# Residue replacements in a nanobody directed at a PepSY domain

The target is a PepSY domain-containing protein from Rhodobacterales, possibly represented here by a single domain. The site consists mainly of β-strands and their adjoining loops, with hydrophobic side chains set among charged ones.

Target sequence: MLKRSVQILALATLIPVAALASSDKPSPDVEAKIRATLTEQGYEVRKVEKEDGEYEAYALKDGQKLEIYMNDKMEIIRIEED

Starting nanobody (VHH): QVQLVESGGGLVQPGGSLRLSCAASGSISSIELMGWYRQAPGEQRESVASMNSTGSTYYADSVKGRFTISRDNAKNTVALQMNSLKPEDTAVYYCHAFIRASGRWGNYWGQGTQVTVSS

The predicted pose of the binder on its target:
């Protein structure tokens, strides 16, 4: 539970933008699955974020703004009004 | 004028079973998600299990393998079969649903039913 201070020296070396860059963002594969799943269910997905092992999709349904929380198995945990 | 009514709570010994039931009534256009939350004294309310309109389920890790959610869309009901109950399952269980009524989506809650697991 030690937080590491990530001080990246500004050497302009191209570091493969590995999992570190995606710690607060879903992987492209997971985001694509979330978007496909929700679109099939009638949601218009605007943005997907990753938060504490959950994914939060910002979406519209019938013109109403919603926040849909999902896990990595594409299961809906809860839906909140935005 | 949507109403959720729970039933089936009670007192049970560790290792026992209970079945919760909940019915949604009123002028309902659609139900996207139905499920169960629980809250023990002094703790935050947590999602226990849910099922969306296509039958996909979610379970909290603490209940996987022991609890089974089911839904009857024709009757707008959801049930939670709770097996192998433990003292840490003691809580007020709330029925929850995400419902379209009167032209809008909203979250609706039952009044809660007490589940107590104790010798």
């Amino acid at each position: 539970m030690l937080k590491r201070s990530v001080q990246i020296l500004a050497l302009a070396t191209l570091i493969p933008v590995a999992a570190l860059a995606s710690s607060d963002k879903p992987s492209p594969d997971v985001e694509a699955k979330i978007r496909a799943t929700l679109t099939e269910q009638g949601y218009e997905v605007r943005k997907v974020e990753k938060e504490d092992g959950e994914y939060e999709a910002y979406a519209l349904k019938d013109g109403q703004k919603l926040e849909i929380y999902m896990n990595d198995k594409m299961e809906i945990i809860r839906i909140e009004e935005d | 004028q949507v109403q959720l009514v729970e039933s089936g709570g009670g007192l049970v010994q560790p290792g026992g079973s209970l079945r919760l039931s909940c019915a949604a009534s009123g002028s309902i256009s659609s139900i996207e998600l139905m499920g169960w939350y629980r809250q023990a004294p002094g703790e935050q309310r947590e999602s226990v299990a849910s099922m969306n309109s296509t039958g996909s389920t979610y379970y909290a890790d603490s209940v996987k393998g022991r609890f089974t959610i089911s839904r009857d869309n024709a009757k707008n009901t959801v049930a939670l079969q709770m097996n192998s109950l433990k003292p840490e399952d003691t809580a007020v269980y709330y029925c929850h649903a995400f419902i379209r009524a009167s032209g809008r989506w909203g979250n609706y809650w039952g009044q809660g039913t007490q589940v107590t697991v104790s010798s």

Residues are numbered sequentially along each chain, not by an antibody scheme. All structures and binding effects are computed and would need experiments to confirm them. Each step applies one or more replacements to the incumbent, the best design so far, and is compared with it.

## 1. N107M

The binder's Asn107, in CDR3, hydrogen-bonds to the backbone of target Ile79. N107M is expected to reduce affinity, and the starting design remains the incumbent. The variant cannot be placed reliably on the target. Methionine lacks the amide that made this bond, which probably helps hold the loop against the strand.

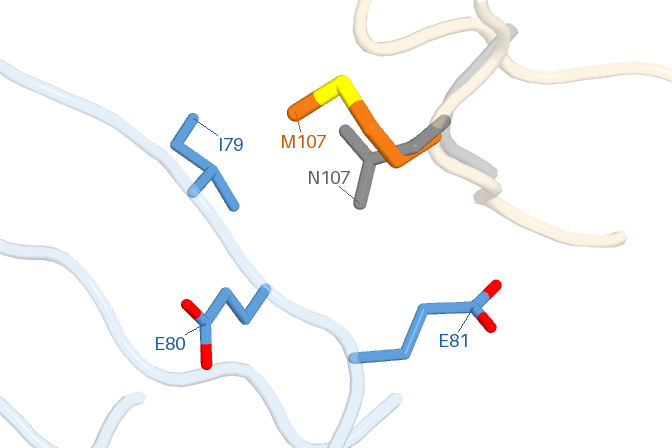
N107M near target Ile79, Glu80 and Glu81, with the old side chain gray, the new one orange and target residues blue. Only one of the repeated predictions is pictured each time, with dashes for its possible hydrogen bonds; the text counts only contacts that most of the models share.

## 2. F98L/R100N

In CDR3, Phe98 packs against target Leu66 and Ile79, while Arg100 lies against target Asp62 and forms a salt bridge with it. F98L/R100N is expected to be a much weaker binder and is dropped. No dependable binding arrangement emerges. Reduced hydrophobic coverage and the lost charge pair could both contribute.

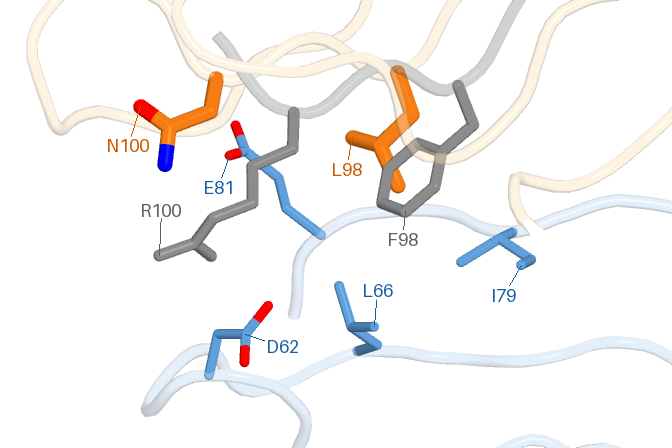
F98L/R100N with target Asp62, Leu66, Ile79 and Glu81.

## 3. E32L/R100K

Glu32 in CDR1 only grazes target Gln41, Tyr43, Lys61 and Ile79, and Arg100 pairs with target Asp62. E32L/R100K is expected to leave affinity about the same, so the incumbent stays. Leu32 packs against Tyr43 and Lys61, Lys100 keeps the salt bridge, and binder Arg104 gains contact with target Gln64. Lysine appears able to stand in for arginine, but the added packing brings no evident net benefit.

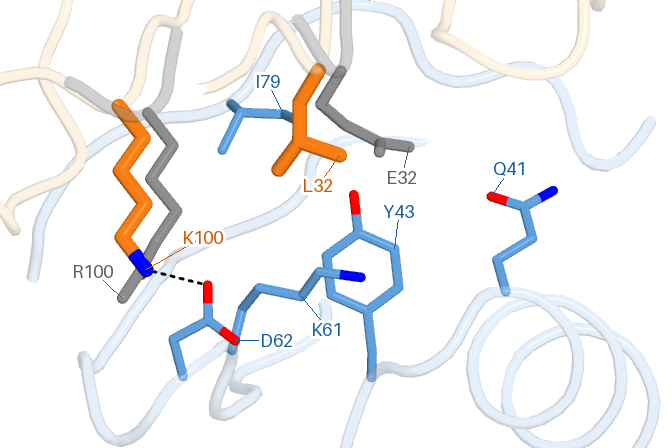
E32L/R100K with target Gln41, Tyr43, Lys61, Asp62 and Ile79.

## 4. L33R/T54G/W105A

Leu33 in CDR1 rests on target Ile79, and Thr54 in CDR2 has no consistent partner. Trp105 in CDR3 packs against target Lys61 and Gln64, hydrogen-bonds to Asp62 and bonds to Gln64 through its backbone. L33R/T54G/W105A is expected to reduce affinity sharply and is discarded. Its placement is uncertain. Putting a charge against Ile79 and removing a large ring are plausible causes, though their effects cannot be separated.

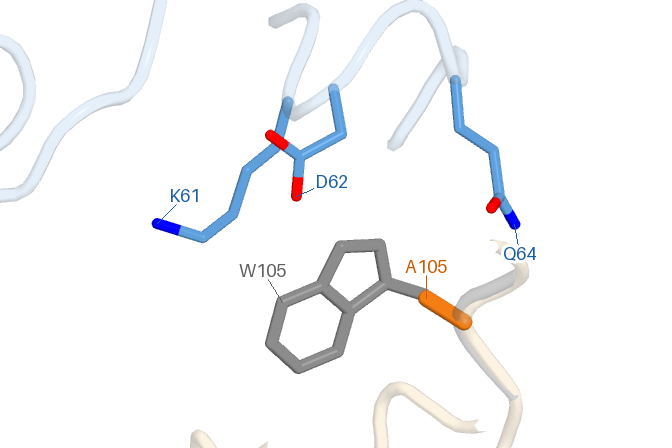
W105A with target Lys61, Asp62 and Gln64, the variant being laid onto the earlier design's pose.

## 5. T57N

Thr57 in CDR2 makes only marginal contact with target Glu75. With T57N, no appreciable change in affinity is expected, and the incumbent stands. Asn57 is equally peripheral, which may explain the tolerance, although binder Trp105 stops packing against target Gln64.

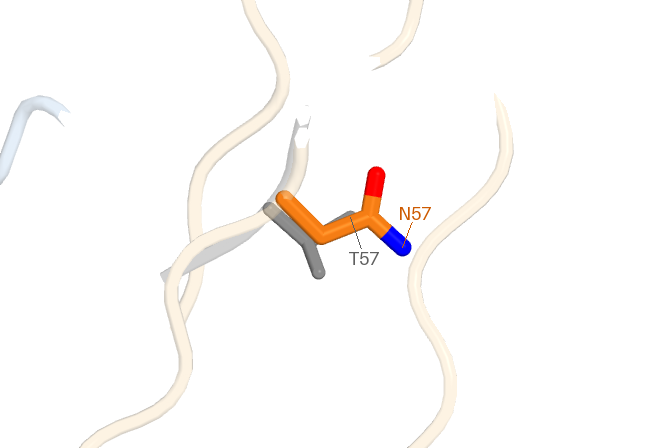
T57N, with no target residue close enough to be drawn.

## 6. T54N/R100F/W105G

Thr54 has no steady contact, Arg100 pairs with target Asp62, and Trp105 engages target Lys61, Asp62 and Gln64. T54N/R100F/W105G is expected to enhance affinity and becomes the incumbent.

Phe100 packs against Lys61 and Asp62, Gly105 retains the backbone bond to Gln64, and Asn54 brushes target Gln41. Binder Glu32 and Phe98 gain packing against target Lys61 and Glu81, respectively. The phenyl ring may take over from tryptophan in covering the hydrocarbon part of Lys61, but no replacement can be credited alone.

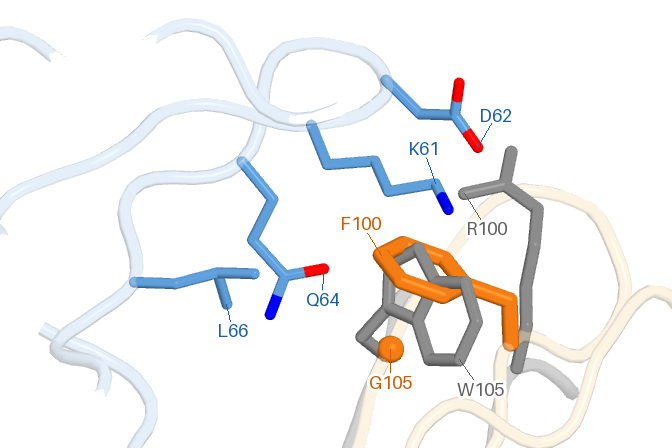
W105G/R100F with target Lys61, Asp62, Gln64 and Leu66.

## 7. F100Y

Phe100 lies against target Lys61 and Asp62. Adding a hydroxyl through F100Y is expected to give a weaker binder, so phenylalanine stays. Tyr100 packs only against Lys61. Binder Arg104 gains contact with Gln64, but Glu32 and Phe98 lose the packing acquired in step 6. The hydroxyl may shift the ring and its neighbors without gaining a hydrogen bond in return.

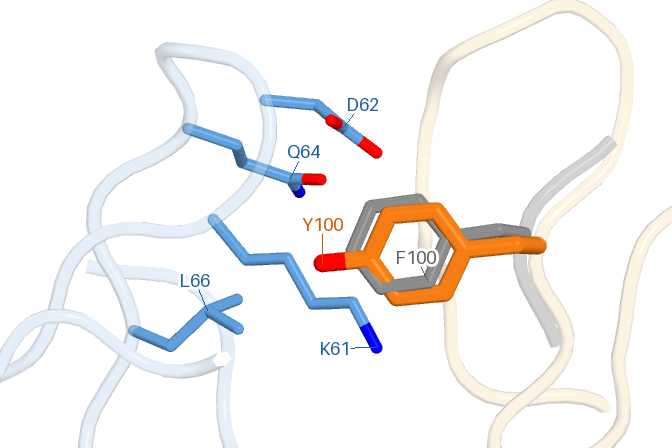
F100Y with target Lys61, Asp62, Gln64 and Leu66.

## 8. R104Q/G105K

In CDR3, Arg104 forms a salt bridge with target Glu81, and the Gly105 backbone bonds to target Gln64. A large reduction in affinity is expected from R104Q/G105K, which is not kept.

Gln104 has no lasting contact, while Lys105 hydrogen-bonds to Gln64 and packs against Glu81. Binder Glu32 gains packing with Tyr43, but Phe100 leaves Asp62 and Asn107 loses its bond to Ile79. Moving the positive charge along the loop apparently fails to make up for the lost salt bridge and may disturb nearby contacts.

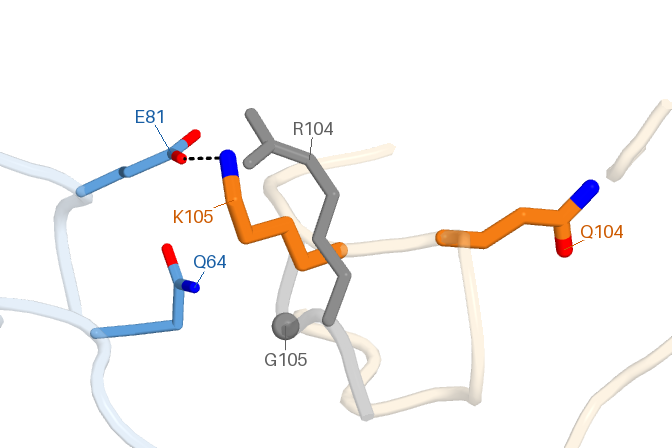
G105K/R104Q with target Gln64 and Glu81.

## 9. S50D

Ser50 in CDR2 hydrogen-bonds to the backbone of target Ile76. S50D is expected to reduce affinity, and serine is retained. Asp50 only skims Ile76 and Ile77. Binder Asn52 picks up a bond to the Ile76 backbone and Ser53 one to Gln41, but Glu32, Leu33 and Tyr58 lose packing against target Lys61, Ile79 and Ile77, respectively. A carboxylate probably suits this spot poorly, since it cannot donate a hydrogen bond and sits beside two isoleucines.

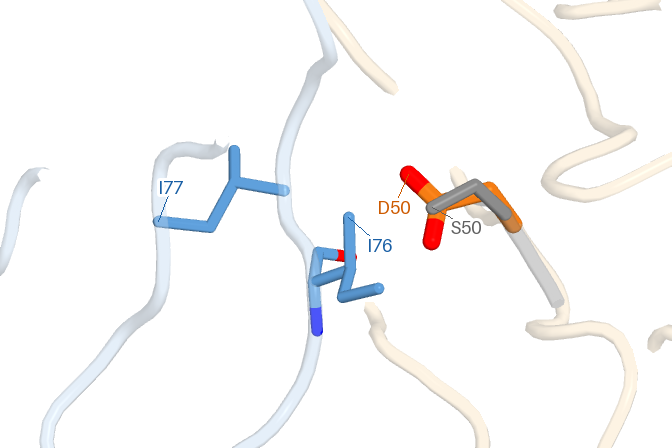
S50D with target Ile76 and Ile77.

## 10. N52T/T57A

In CDR2, Asn52 lightly touches target Gln41 and Ile76, and Thr57 grazes target Glu75. N52T/T57A is expected to be a stronger binder and becomes the incumbent. Thr52 packs against Ile76, while Ala57 remains peripheral. Threonine's methyl group plausibly suits the isoleucine better than an amide does, although neither replacement is tested alone.

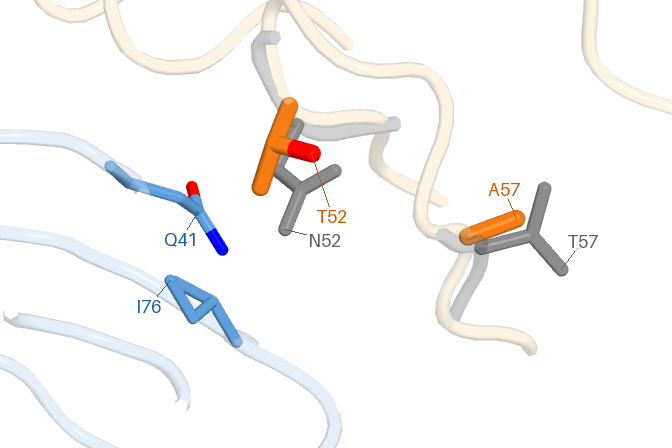
N52T/T57A with target Gln41 and Ile76.

## 11. N54T/F100L/G105W

Asn54 brushes target Gln41, Phe100 now packs against target Lys61 alone, and the Gly105 backbone bonds to target Gln64. N54T/F100L/G105W is expected to be a far weaker binder and is set aside.

Trp105 again engages Lys61, Asp62 and Gln64, and binder Asn107 gains a backbone bond to Glu81. However, Thr54 has no stable partner and Leu100 scarcely reaches Asp62. Binder Glu32 loses a hydrogen bond to Tyr43, along with its packing and salt bridge with Lys61. These losses appear to outweigh the restored tryptophan contacts.

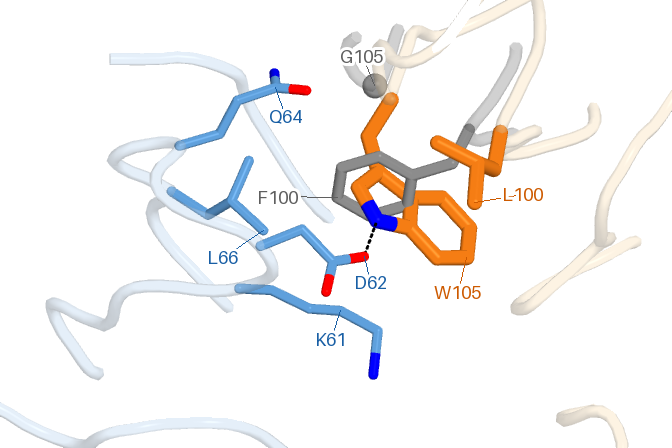
G105W/F100L with target Lys61, Asp62, Gln64 and Leu66.

## 12. N54K

Asn54 sits in slight contact with target Gln41. N54K is expected to reduce affinity, leaving the incumbent in place. Lys54 packs more fully against Gln41 and no other contact is lost, so the contacts do not explain this result.

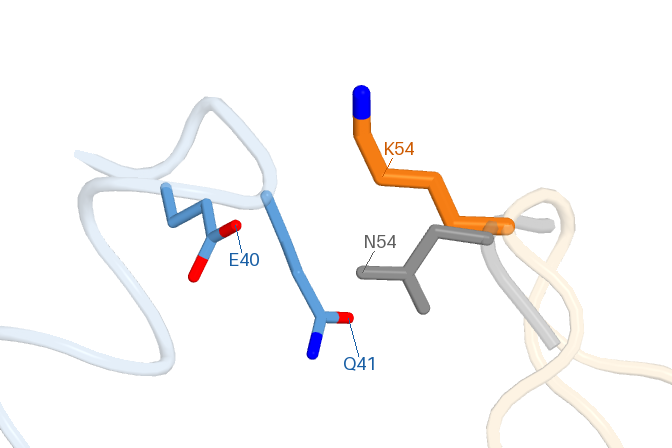
N54K with target Glu40 and Gln41.

## 13. R104F/G105A

Arg104 pairs with target Glu81, and Gly105 makes its backbone bond to target Gln64. R104F/G105A is expected to reduce affinity greatly and is not carried forward. Phe104 only grazes Gln64, Ala105 packs against it without the hydrogen bond, and binder Phe98 gains contact with Glu80. As in step 8, losing the salt bridge is a likely cost, but both variants also replace the glycine.

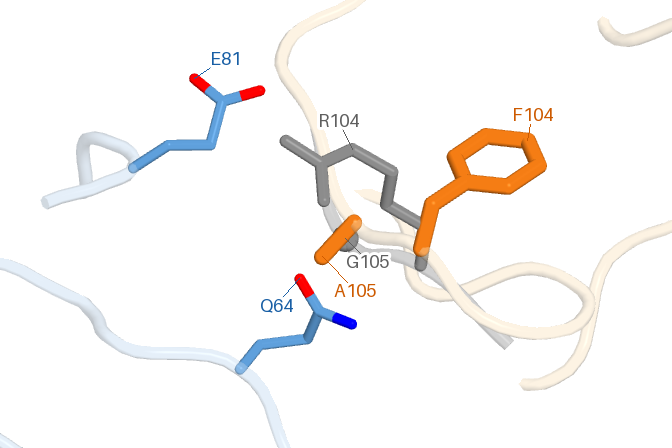
G105A/R104F with target Gln64 and Glu81.

## 14. G106K

Gly106 in CDR3 hardly contacts target Glu81. G106K is expected to enhance affinity and becomes the incumbent. Lys106 packs against Glu81, while binder Ser50 loses its bond to the Ile76 backbone. The longer side chain adds contact, and its positive charge probably suits this acidic stretch, although it forms no modelled salt bridge.

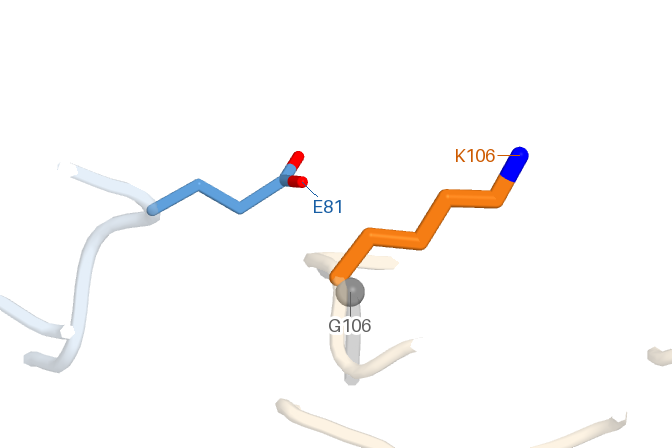
G106K with target Glu81.

## 15. Y58V/F98H

Tyr58 in CDR2 packs against target Glu75 and Ile77, and Phe98 covers target Leu66, Ile79 and Glu81. A much weaker binder is expected from Y58V/F98H, so both residues stay as they are.

Val58 keeps both partners, but His98 retains only Ile79. Binder Phe100 gains contact with Leu66, while Glu32 loses packing against Lys61 and Ser50 loses a bond to the Ile77 backbone. The smaller, more polar histidine probably covers the hydrophobic patch less well, though valine's smaller surface may also matter.

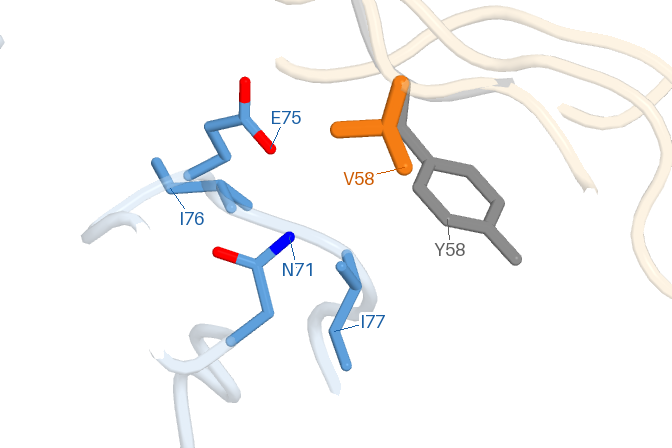
Y58V with target Asn71, Glu75, Ile76 and Ile77, the old binder being laid onto the new pose.

## 16. F100W/K106T

Phe100 rests on target Lys61, and Lys106 on target Glu81. F100W/K106T is expected to reduce affinity and is not adopted. Trp100 spans Lys61, Asp62, Gln64 and Leu66, and Thr106 still contacts Glu81. Binder Glu32 gains packing against Ile79 and Ser50 regains its Ile76 bond, but Phe98 leaves Glu81. The broader contact may not offset the lost positive charge, or the larger ring may strain the loop.

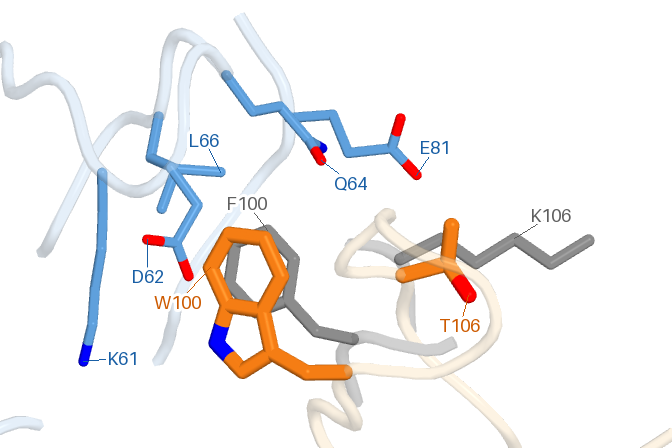
F100W/K106T with target Lys61, Asp62, Gln64, Leu66 and Glu81.

## 17. G105D

Gly105 bonds through its backbone to target Gln64. G105D is expected to reduce affinity severely, and glycine is kept. The variant has no reliable placement. Aspartate may be repelled by the target's Asp62 and Glu81, and it may also restrict the loop's shape.

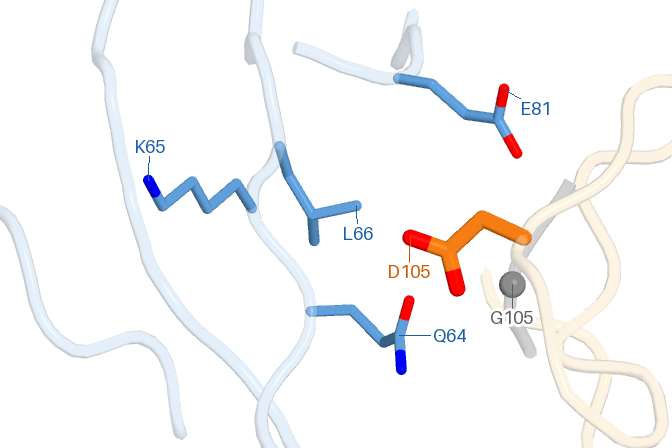
G105D with target Gln64, Lys65, Leu66 and Glu81.

## The best design and the target's preferences

The best design comes from step 14 and carries N52T/T54N/T57A/R100F/W105G/G106K. It is expected to be a much stronger binder than the starting nanobody, and its interface is predicted with confidence.

Final sequence: QVQLVESGGGLVQPGGSLRLSCAASGSISSIELMGWYRQAPGEQRESVASMTSNGSAYYADSVKGRFTISRDNAKNTVALQMNSLKPEDTAVYYCHAFIFASGRGKNYWGQGTQVTVSS

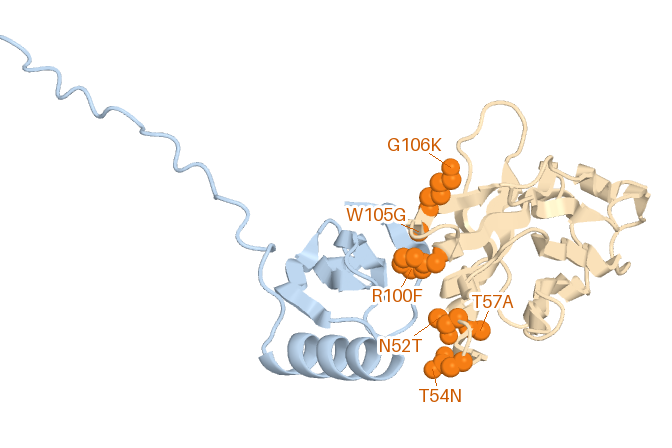
The final complex, with the target pale blue, the binder pale orange and side chains that differ from the start as orange spheres.

The predictions favor hydrophobic coverage of target Leu66, Ile76, Ile77 and Ile79, supplied by binder Leu33, Thr52, Tyr58 and Phe98. Small polar side chains secure the adjacent backbone, with binder Ser50 bonding to target Ile77 and Asn107 to target Ile79.

Around target Lys61, they favor phenylalanine at binder position 100, alongside Glu32, which forms a salt bridge with that lysine and hydrogen-bonds to target Tyr43. At target Glu81, they favor positive side chains, Arg104 and Lys106, with Gly105 between them bonding to target Gln64. Binder position 57 appears tolerant.

The clearest choices to avoid, each predicted to weaken binding on its own, are aspartate at binder position 50 or 105, lysine at 54, tyrosine at 100 and methionine at 107. Replacing Leu33, Tyr58, Phe98 or Arg104 also looks costly, though only in variants with other changes. Overall, the predictions favor additions that suit the local chemistry while largely preserving the neighboring contacts.